The starting design was a nanobody of 118 residues, set against a largely helical face of an HTH cro/C1-type domain-containing protein.

Target sequence: MILVRQEIGDVLRDFRLQKGHTLRQVSGKASVALGYLSEVERGQKEASSEILAAVAEALDVPISAIMREVGERISVLEGLHPITDVVPDDLASLSDGVSAPELSLR

Starting nanobody: QVQLVESGGGLVQPGGSLRLSCAASGFTISDDYMTWVRQAPGKGPEWIAVISVRGNTRRTDSTKGRFTISRDNAKNTLYLQMTSLKPEDTALYYCAKEDEDNADSFYRGPGTQVTVSS

Predicted complex (target, then binder):
């Protein structure tokens, strides 16, 4: 079963860690309780639209980038994306996901 | 307890490749988010890549896709595959994980030096 809150939490934590931020730094900047943000990142709580916006702002990441990455991960779990390993060098930097420019081929 | 020990660095020419290793002990790396960080002389730390518990990865755009984080859960070891190395990649590279007992800090290893020079 695909739980959207788990993918959202994972993506938020990935962006936070990629930016080198601690949980306390982001929770403080977003004005959310540290324990609540921890539960959101672990997929134990559903983040409201307001919480997502505050956290995205604290991370200096557009909400669209967060939702795009969530969508990409869910698409892979649903089996909707082909293998992404055959991309140009510039696109090879995106191998952190499974996204690929190739269209579905049957 | 928690211990991280990096290896695989060294002197390499521009265009070369290296695979860095981070041997973990005191915890299971698949139970935690793991990161690679580098620090060049005179600069602050740069968070290069992260791998999640479920194996999803994210990396900094500054390396232009030349670096790939991965792990081998059976060996409890984290990897950073580096290709097309450039002089600006010269830095101390170390792996890190969050300290679950202190939300302000990370465990890290001593690091492995990567020097890219002709």
């Amino acid at each position: 079963m695909i739980l959207v809150r788990q993918e959202i939490g994972d993506v938020l934590r990935d962006f936070r860690l990629q930016k080198g931020h601690t949980l306390r730094q982001v929770s403080g900047k977003a004005s959310v309780a540290l324990g609540y943000l921890s539960e959101v990142e672990r997929g134990q709580k559903e983040a409201s639209s307001e919480i997502l916006a505050a956290v995205a702002e604290a991370l200096d990441v557009p909400i669209s980038a967060i939702m795009r990455e969530v969508g990409e991960r869910i698409s892979v779990l649903e089996g909707l994306h082909p293998i992404t390993d055959v991309v140009p060098d510039d696109l090879a930097s995106l191998s952190d996901g499974v996204s690929a420019p190739e269209l579905s081929l049957r | 307890q928690v211990q991280l020990v990096e290896s695989g660095g060294g002197l390499v020419q521009p265009g070369g490749s290296l695979r860095l290793s981070c041997a973990a002990s005191g915890f299971t790396i698949s139970d935690d988010y793991m990161t690679w960080v580098r620090q060049a002389p005179g600069k602050g730390p740069e968070w290069i890549a992260v791998i999640s518990v479920r194996g999803n990865t994210r990396r900094t755009d500054s390396t232009k896709g030349r670096f790939t984080i991965s792990r081998d859960n059976a060996k409890n070891t984290l990897y950073l595959q580096m290709t097309s190395l450039k002089p600006e990649d010269t830095a101390l590279y170390y792996c890190a994980k969050e300290d679950e007992d202190n939300a302000d800090s990370f465990y890290r290893g001593p690091g492995t030096q990567v020097t890219v020079s002709s």

All structures and binding outcomes described here were computed, not measured in an assay. Residues are numbered sequentially along each chain, without an antibody numbering scheme.

The binder's Y33, V50, E98 and F106 gathered around target L17, while the backbone of framework residues W47, I48 and R59 hydrogen-bonded to target Q18. Complementary charges lay around them. Binder D32 paired with target R13, E98 with R13 and R16, and D104 with R24. With the charges reversed, binder R54 paired with target E7 and D10, and R58 with E69. This design was the first baseline.

The model suggested that T35L, R54N and R59S together left affinity far lower than before. Framework T35 had only grazed target L17, and R59 had bonded through its backbone, which serine retains. In CDR2, R54 had held two carboxylates and the backbone of target Q6. A short, neutral asparagine could not replace those salt bridges, a plausible cause, although the variant could not be placed reliably and the mutations were not separated.

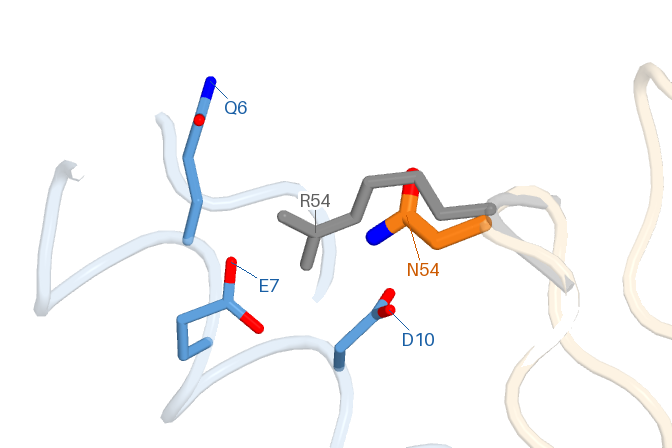
R54N laid onto the earlier pose near target Q6, E7 and D10, with the old side chain gray, the new one orange and target residues blue. Each close-up shows one of several predicted models, with close polar atoms joined by dashes; the discussion ignores those that don't recur across predictions.

Introduced into the baseline, R54I, E98D and A103T severely impaired predicted binding, and no dependable pose emerged. Isoleucine removed the charge facing target E7 and D10. In CDR3, aspartate kept the charge of E98 but shortened its reach toward target R13 and R16, and threonine added a branch where A103 had touched target L34. Any of these could have contributed.

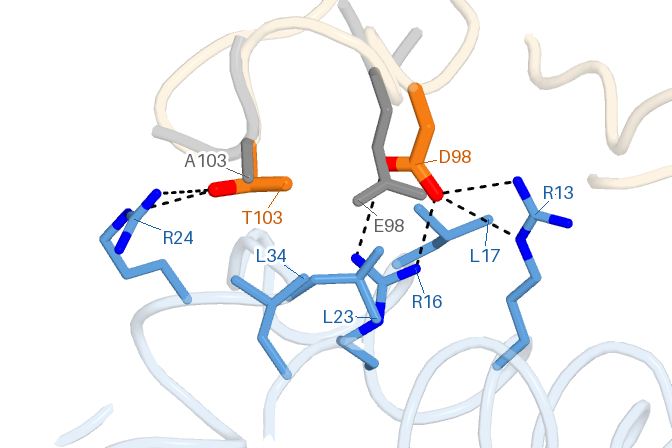
E98D and A103T with target R13, R16, L17, R24 and L34.

Between the baseline and the N56W variant, the better predicted binder was the variant. In CDR2, asparagine had rested against target R73 alone, whereas tryptophan also covered V76 and L77. A broad indole suits both aliphatic side chains and the long stem of an arginine, and this added burial probably outweighed the small packing losses elsewhere. N56W was carried forward.

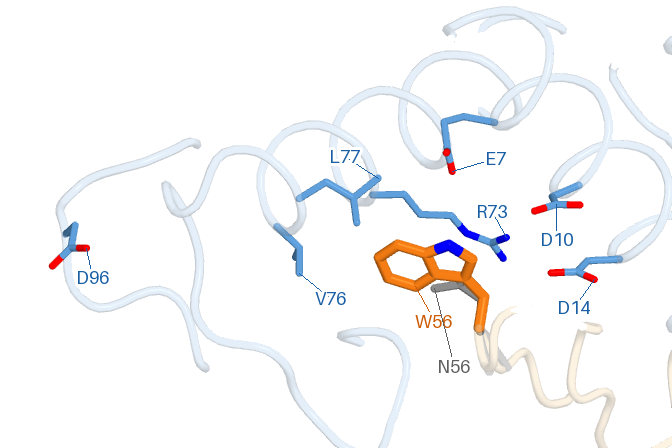
N56W beside target R73, V76 and L77.

A103R left the computed strength of the interaction about where it was. In the new baseline, alanine touched target R24 and L34 and made a backbone hydrogen bond to T22. Arginine instead lay against target L23 and bonded to S38, and in the shifted pose binder E100 gained salt bridges to target R13 and R42. The lost contacts, and the new arginine's closeness to the like-charged R42, may have cancelled these gains. Alanine stayed.

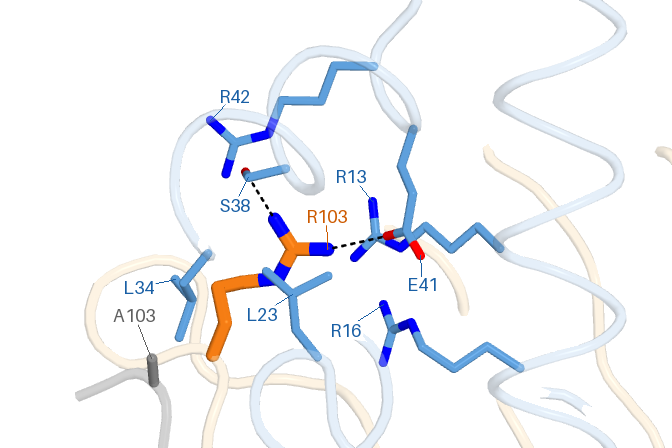
A103R among target L23, L34, S38 and R42.

According to the model, combining W56K, R58V and D104Y lowered affinity sharply. The mutations removed the indole from target R73, V76 and L77, shortened a side chain that had lain on target D14 and F15, and took away the charge paired with target R24. With no trustworthy structure for the variant, the loss could not be apportioned.

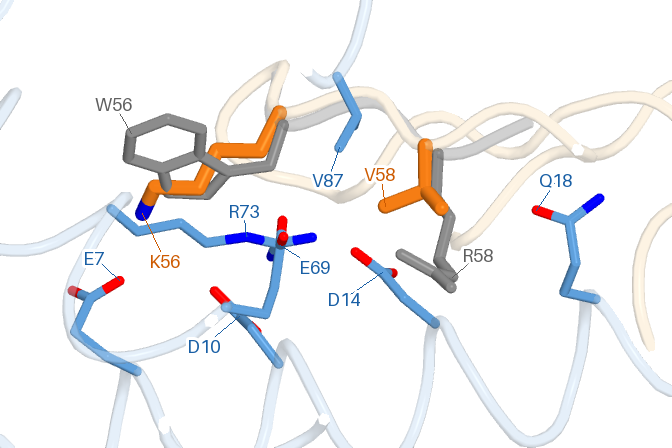
W56K and R58V laid onto the earlier pose near target D14, Q18, E69 and R73.

Swapped into the baseline, F106Y impaired predicted binding. This CDR3 ring still lay on target L17, and its new hydroxyl bonded to the backbone of target H21 as the pose moved. The contacts alone did not explain the decline, though a hydroxyl must shed water to enter an interface, and a hydrogen bond does not always repay that cost.

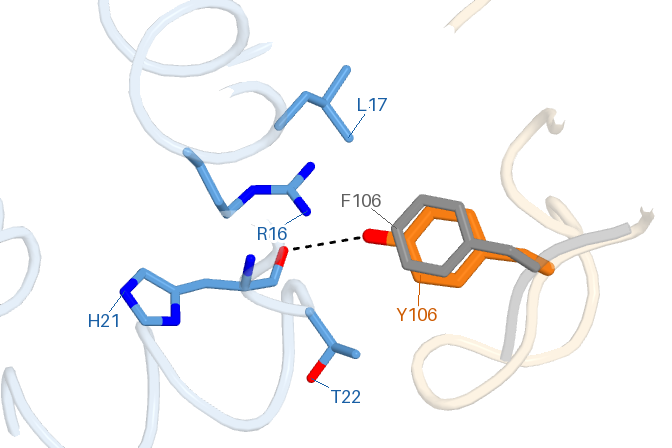
F106Y with target R16, L17, H21 and T22.

Of the baseline and the W56S variant, the model preferred the baseline by a wide margin. Serine was too small to span target R73, V76 and L77, and the variant found no convincing pose. Lost packing was probably only part of the reason, since the original asparagine had supported a pose while touching R73 alone.

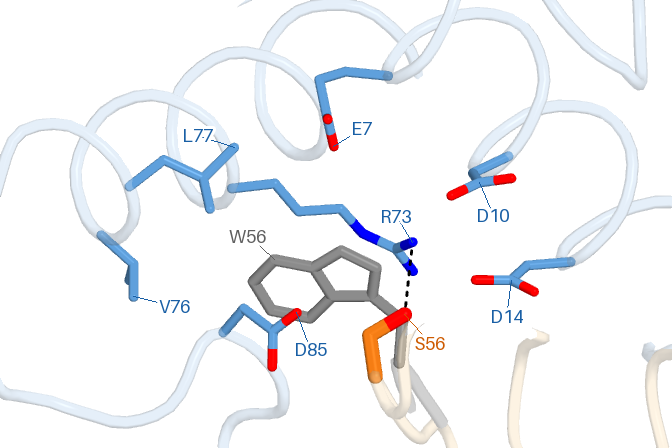
W56S facing target R73, V76 and L77.

The predicted effect of W56S, D101G and A103D together was a much weaker interaction, again without a reliable structure. Binder D101 had made no lasting contact, while A103 had sat against target T22, R24 and L34. Because W56S alone had caused a large loss, the result showed only that the CDR3 mutations did not rescue it.

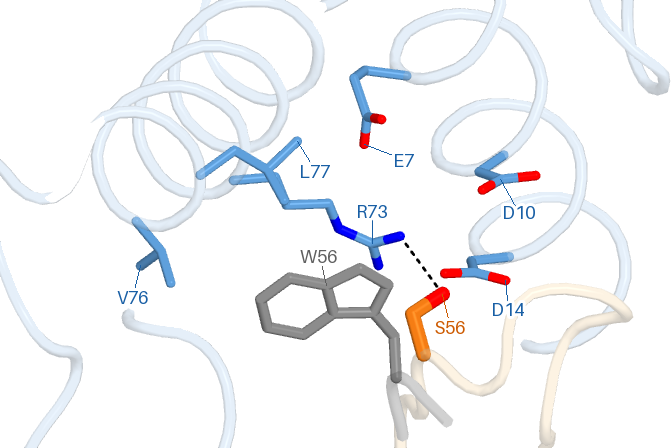
W56S in the combined variant, with target D14, R73, V76 and L77.

The model suggested that A103K left affinity essentially unchanged. Lysine kept alanine's contact with target L34 and exchanged those with T22 and R24 for L23. Nearby, binder E100 paired with target R13, and binder D104 bonded to target T22. Like arginine, lysine seemed to redistribute contacts without net benefit, and it was not retained.

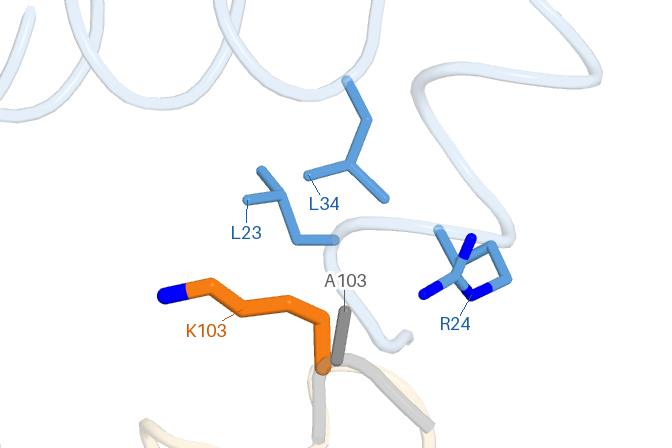
A103K beside target L23, R24 and L34.

Placed in the baseline, W56Y reduced computed binding. Tyrosine kept the contact with target R73, but in a shifted pose it met target V86 and L103 in place of V76 and L77, and binder R54 no longer packed against target Q6. The penalty was milder than for serine, suggesting that a smaller aromatic ring did part of the indole's work.

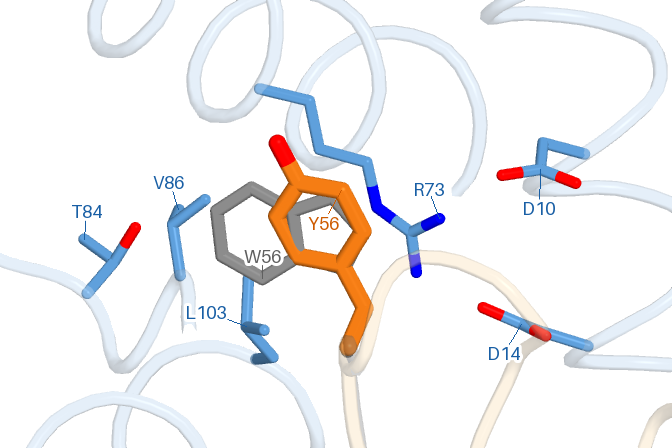
W56Y, with the old binder laid onto the new pose, near target R73, V86 and L103.

Compared with the baseline, the V53P variant was the better predicted binder. Neither valine nor proline made a persistent target contact, but the pose adjusted so that binder V50 regained target D14 and binder R58 regained target Q18. Proline restricts the backbone and may have held CDR2 in a favorable shape. V53P joined N56W in the baseline.

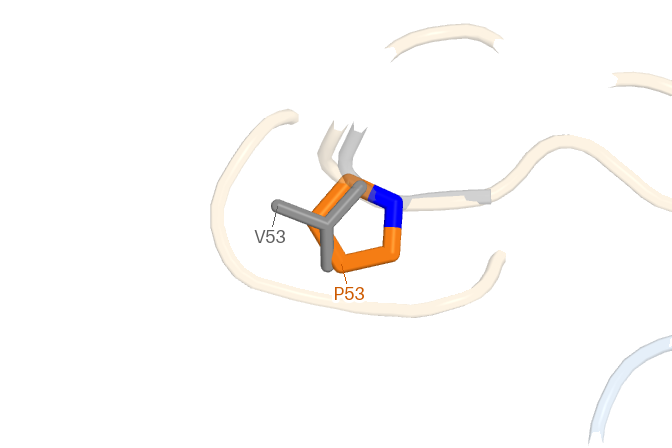
V53P, with the old binder laid onto the new pose and no target residue near enough to draw.

Together, I29F, E100Y and D104Q strengthened the modelled interaction. Position 29 in CDR1 had no steady contact before or after. E100 had also lacked one in the baseline, but tyrosine lay against target R13, L23 and S38, hydrogen-bonding to E41 and to both the side chain and backbone of S38. Glutamine at 104 stayed against target R24 without the salt bridge. As the pose shifted, binder D32 regained target R13, the backbone of binder N102 bonded to target R24, and binder A103 reached target L23. Tyrosine's mix of ring surface and polar tip offered a plausible explanation, but no variant isolated it. All three mutations were carried forward.

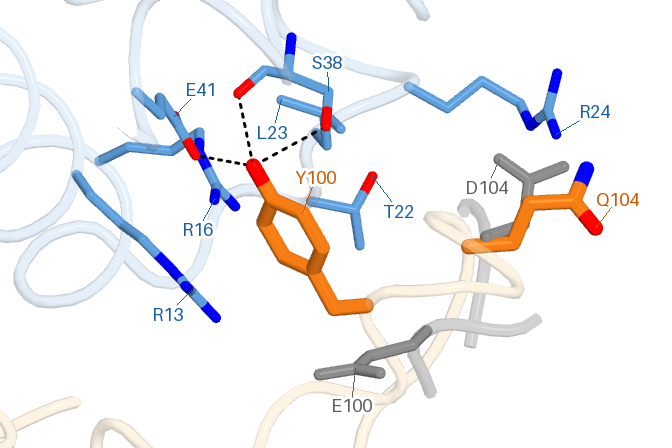
E100Y and D104Q with target R13, L23, R24, S38 and E41.

The model put affinity far lower after G55I. Neither residue held a steady target contact, yet the pose moved and binder V50 lost target D14. That small loss hardly explained so large an effect. A bulky, branched side chain may have distorted the loop between binder R54 and W56.

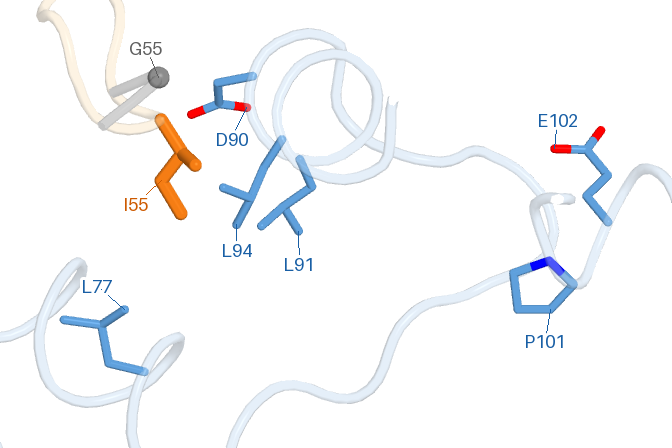
G55I with target L77, L91, L94 and P101.

Made alone in the baseline, R54M greatly impaired predicted binding and left no credible pose. Methionine preserved much of arginine's length and flexibility but could not form its salt bridges to target E7 and D10. This pointed to a need for the charged group, consistent with the earlier variants carrying asparagine or isoleucine here.

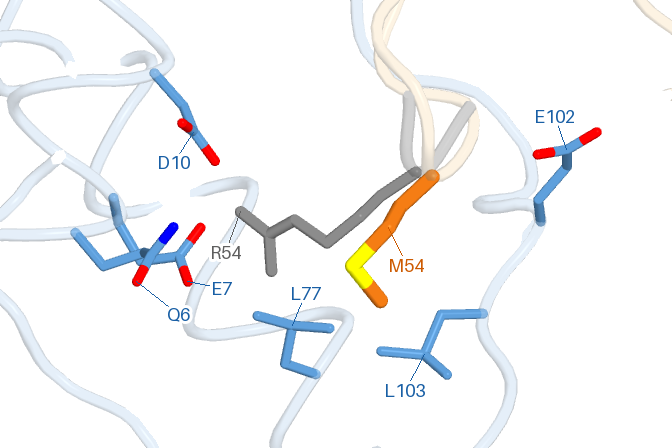
R54M laid onto the earlier pose near target Q6, E7 and D10.

When W56S was set against the updated baseline, the baseline was by far the better predicted binder. Without the ring that covered target R73, V76 and L77, the variant again could not be positioned with confidence. The mutations acquired in the meantime had not made tryptophan dispensable.

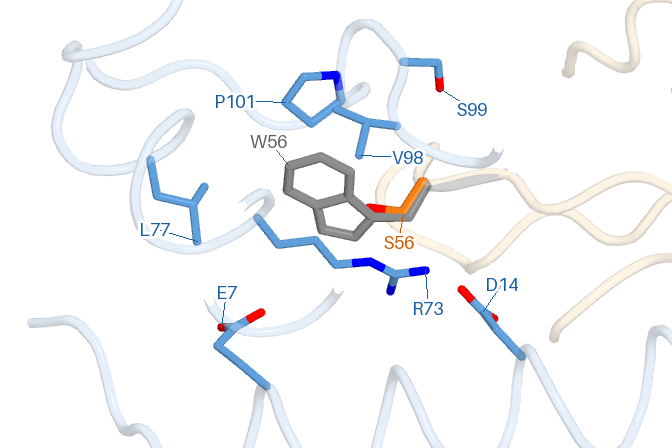
W56S laid onto the earlier pose near target D14, R73 and L77.

G55A had little effect on the computed interaction. Like glycine, alanine made no sustained target contact. Tolerance of a methyl group suggested that isoleucine's penalty had come from bulk or branching, and that the loop did not strictly require glycine. The baseline was kept.

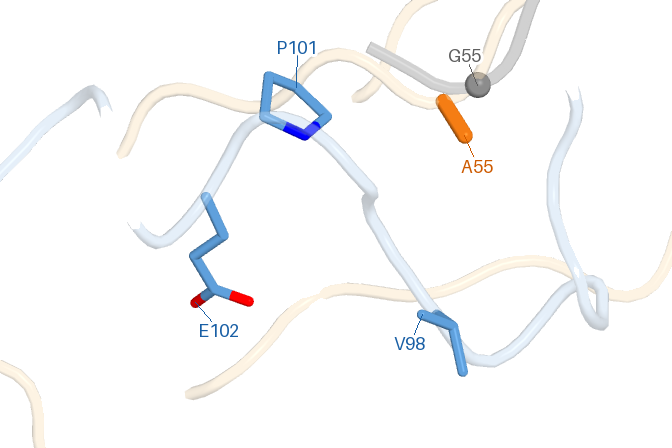
G55A with target V98, P101 and E102.

The best design overall carried I29F, V53P, N56W, E100Y and D104Q. It had a confidently modelled interface and was predicted to bind far better than the starting nanobody.

Final nanobody: QVQLVESGGGLVQPGGSLRLSCAASGFTFSDDYMTWVRQAPGKGPEWIAVISPRGWTRRTDSTKGRFTISRDNAKNTLYLQMTSLKPEDTALYYCAKEDYDNAQSFYRGPGTQVTVSS

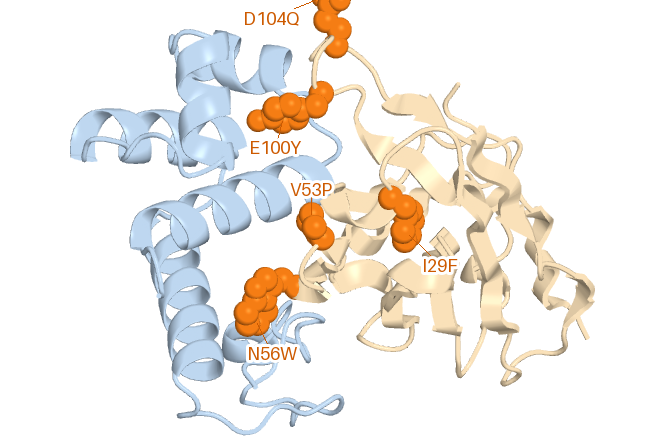
The final complex, with the target pale blue, the binder pale orange and side chains that differ from the start as orange spheres.

Against this target, the predictions most clearly favored two CDR2 side chains: arginine at 54 for target E7 and D10, and tryptophan at 56 for target R73, V76 and L77. They also favored proline at binder position 53 and a small residue at 55. Tyrosine at 100, reaching target S38 and E41, was favored in company with binder F29 and Q104. The best design retained Y33, V50 and F106 around target L17 and the acidic D32 and E98 opposite target arginines, although of these only F106 was tested alone. Long basic side chains at binder position 103 brought no predicted gain. The changes to avoid were a neutral residue at 54, a bulky branched one at 55, a smaller one at 56 and an added hydroxyl on F106.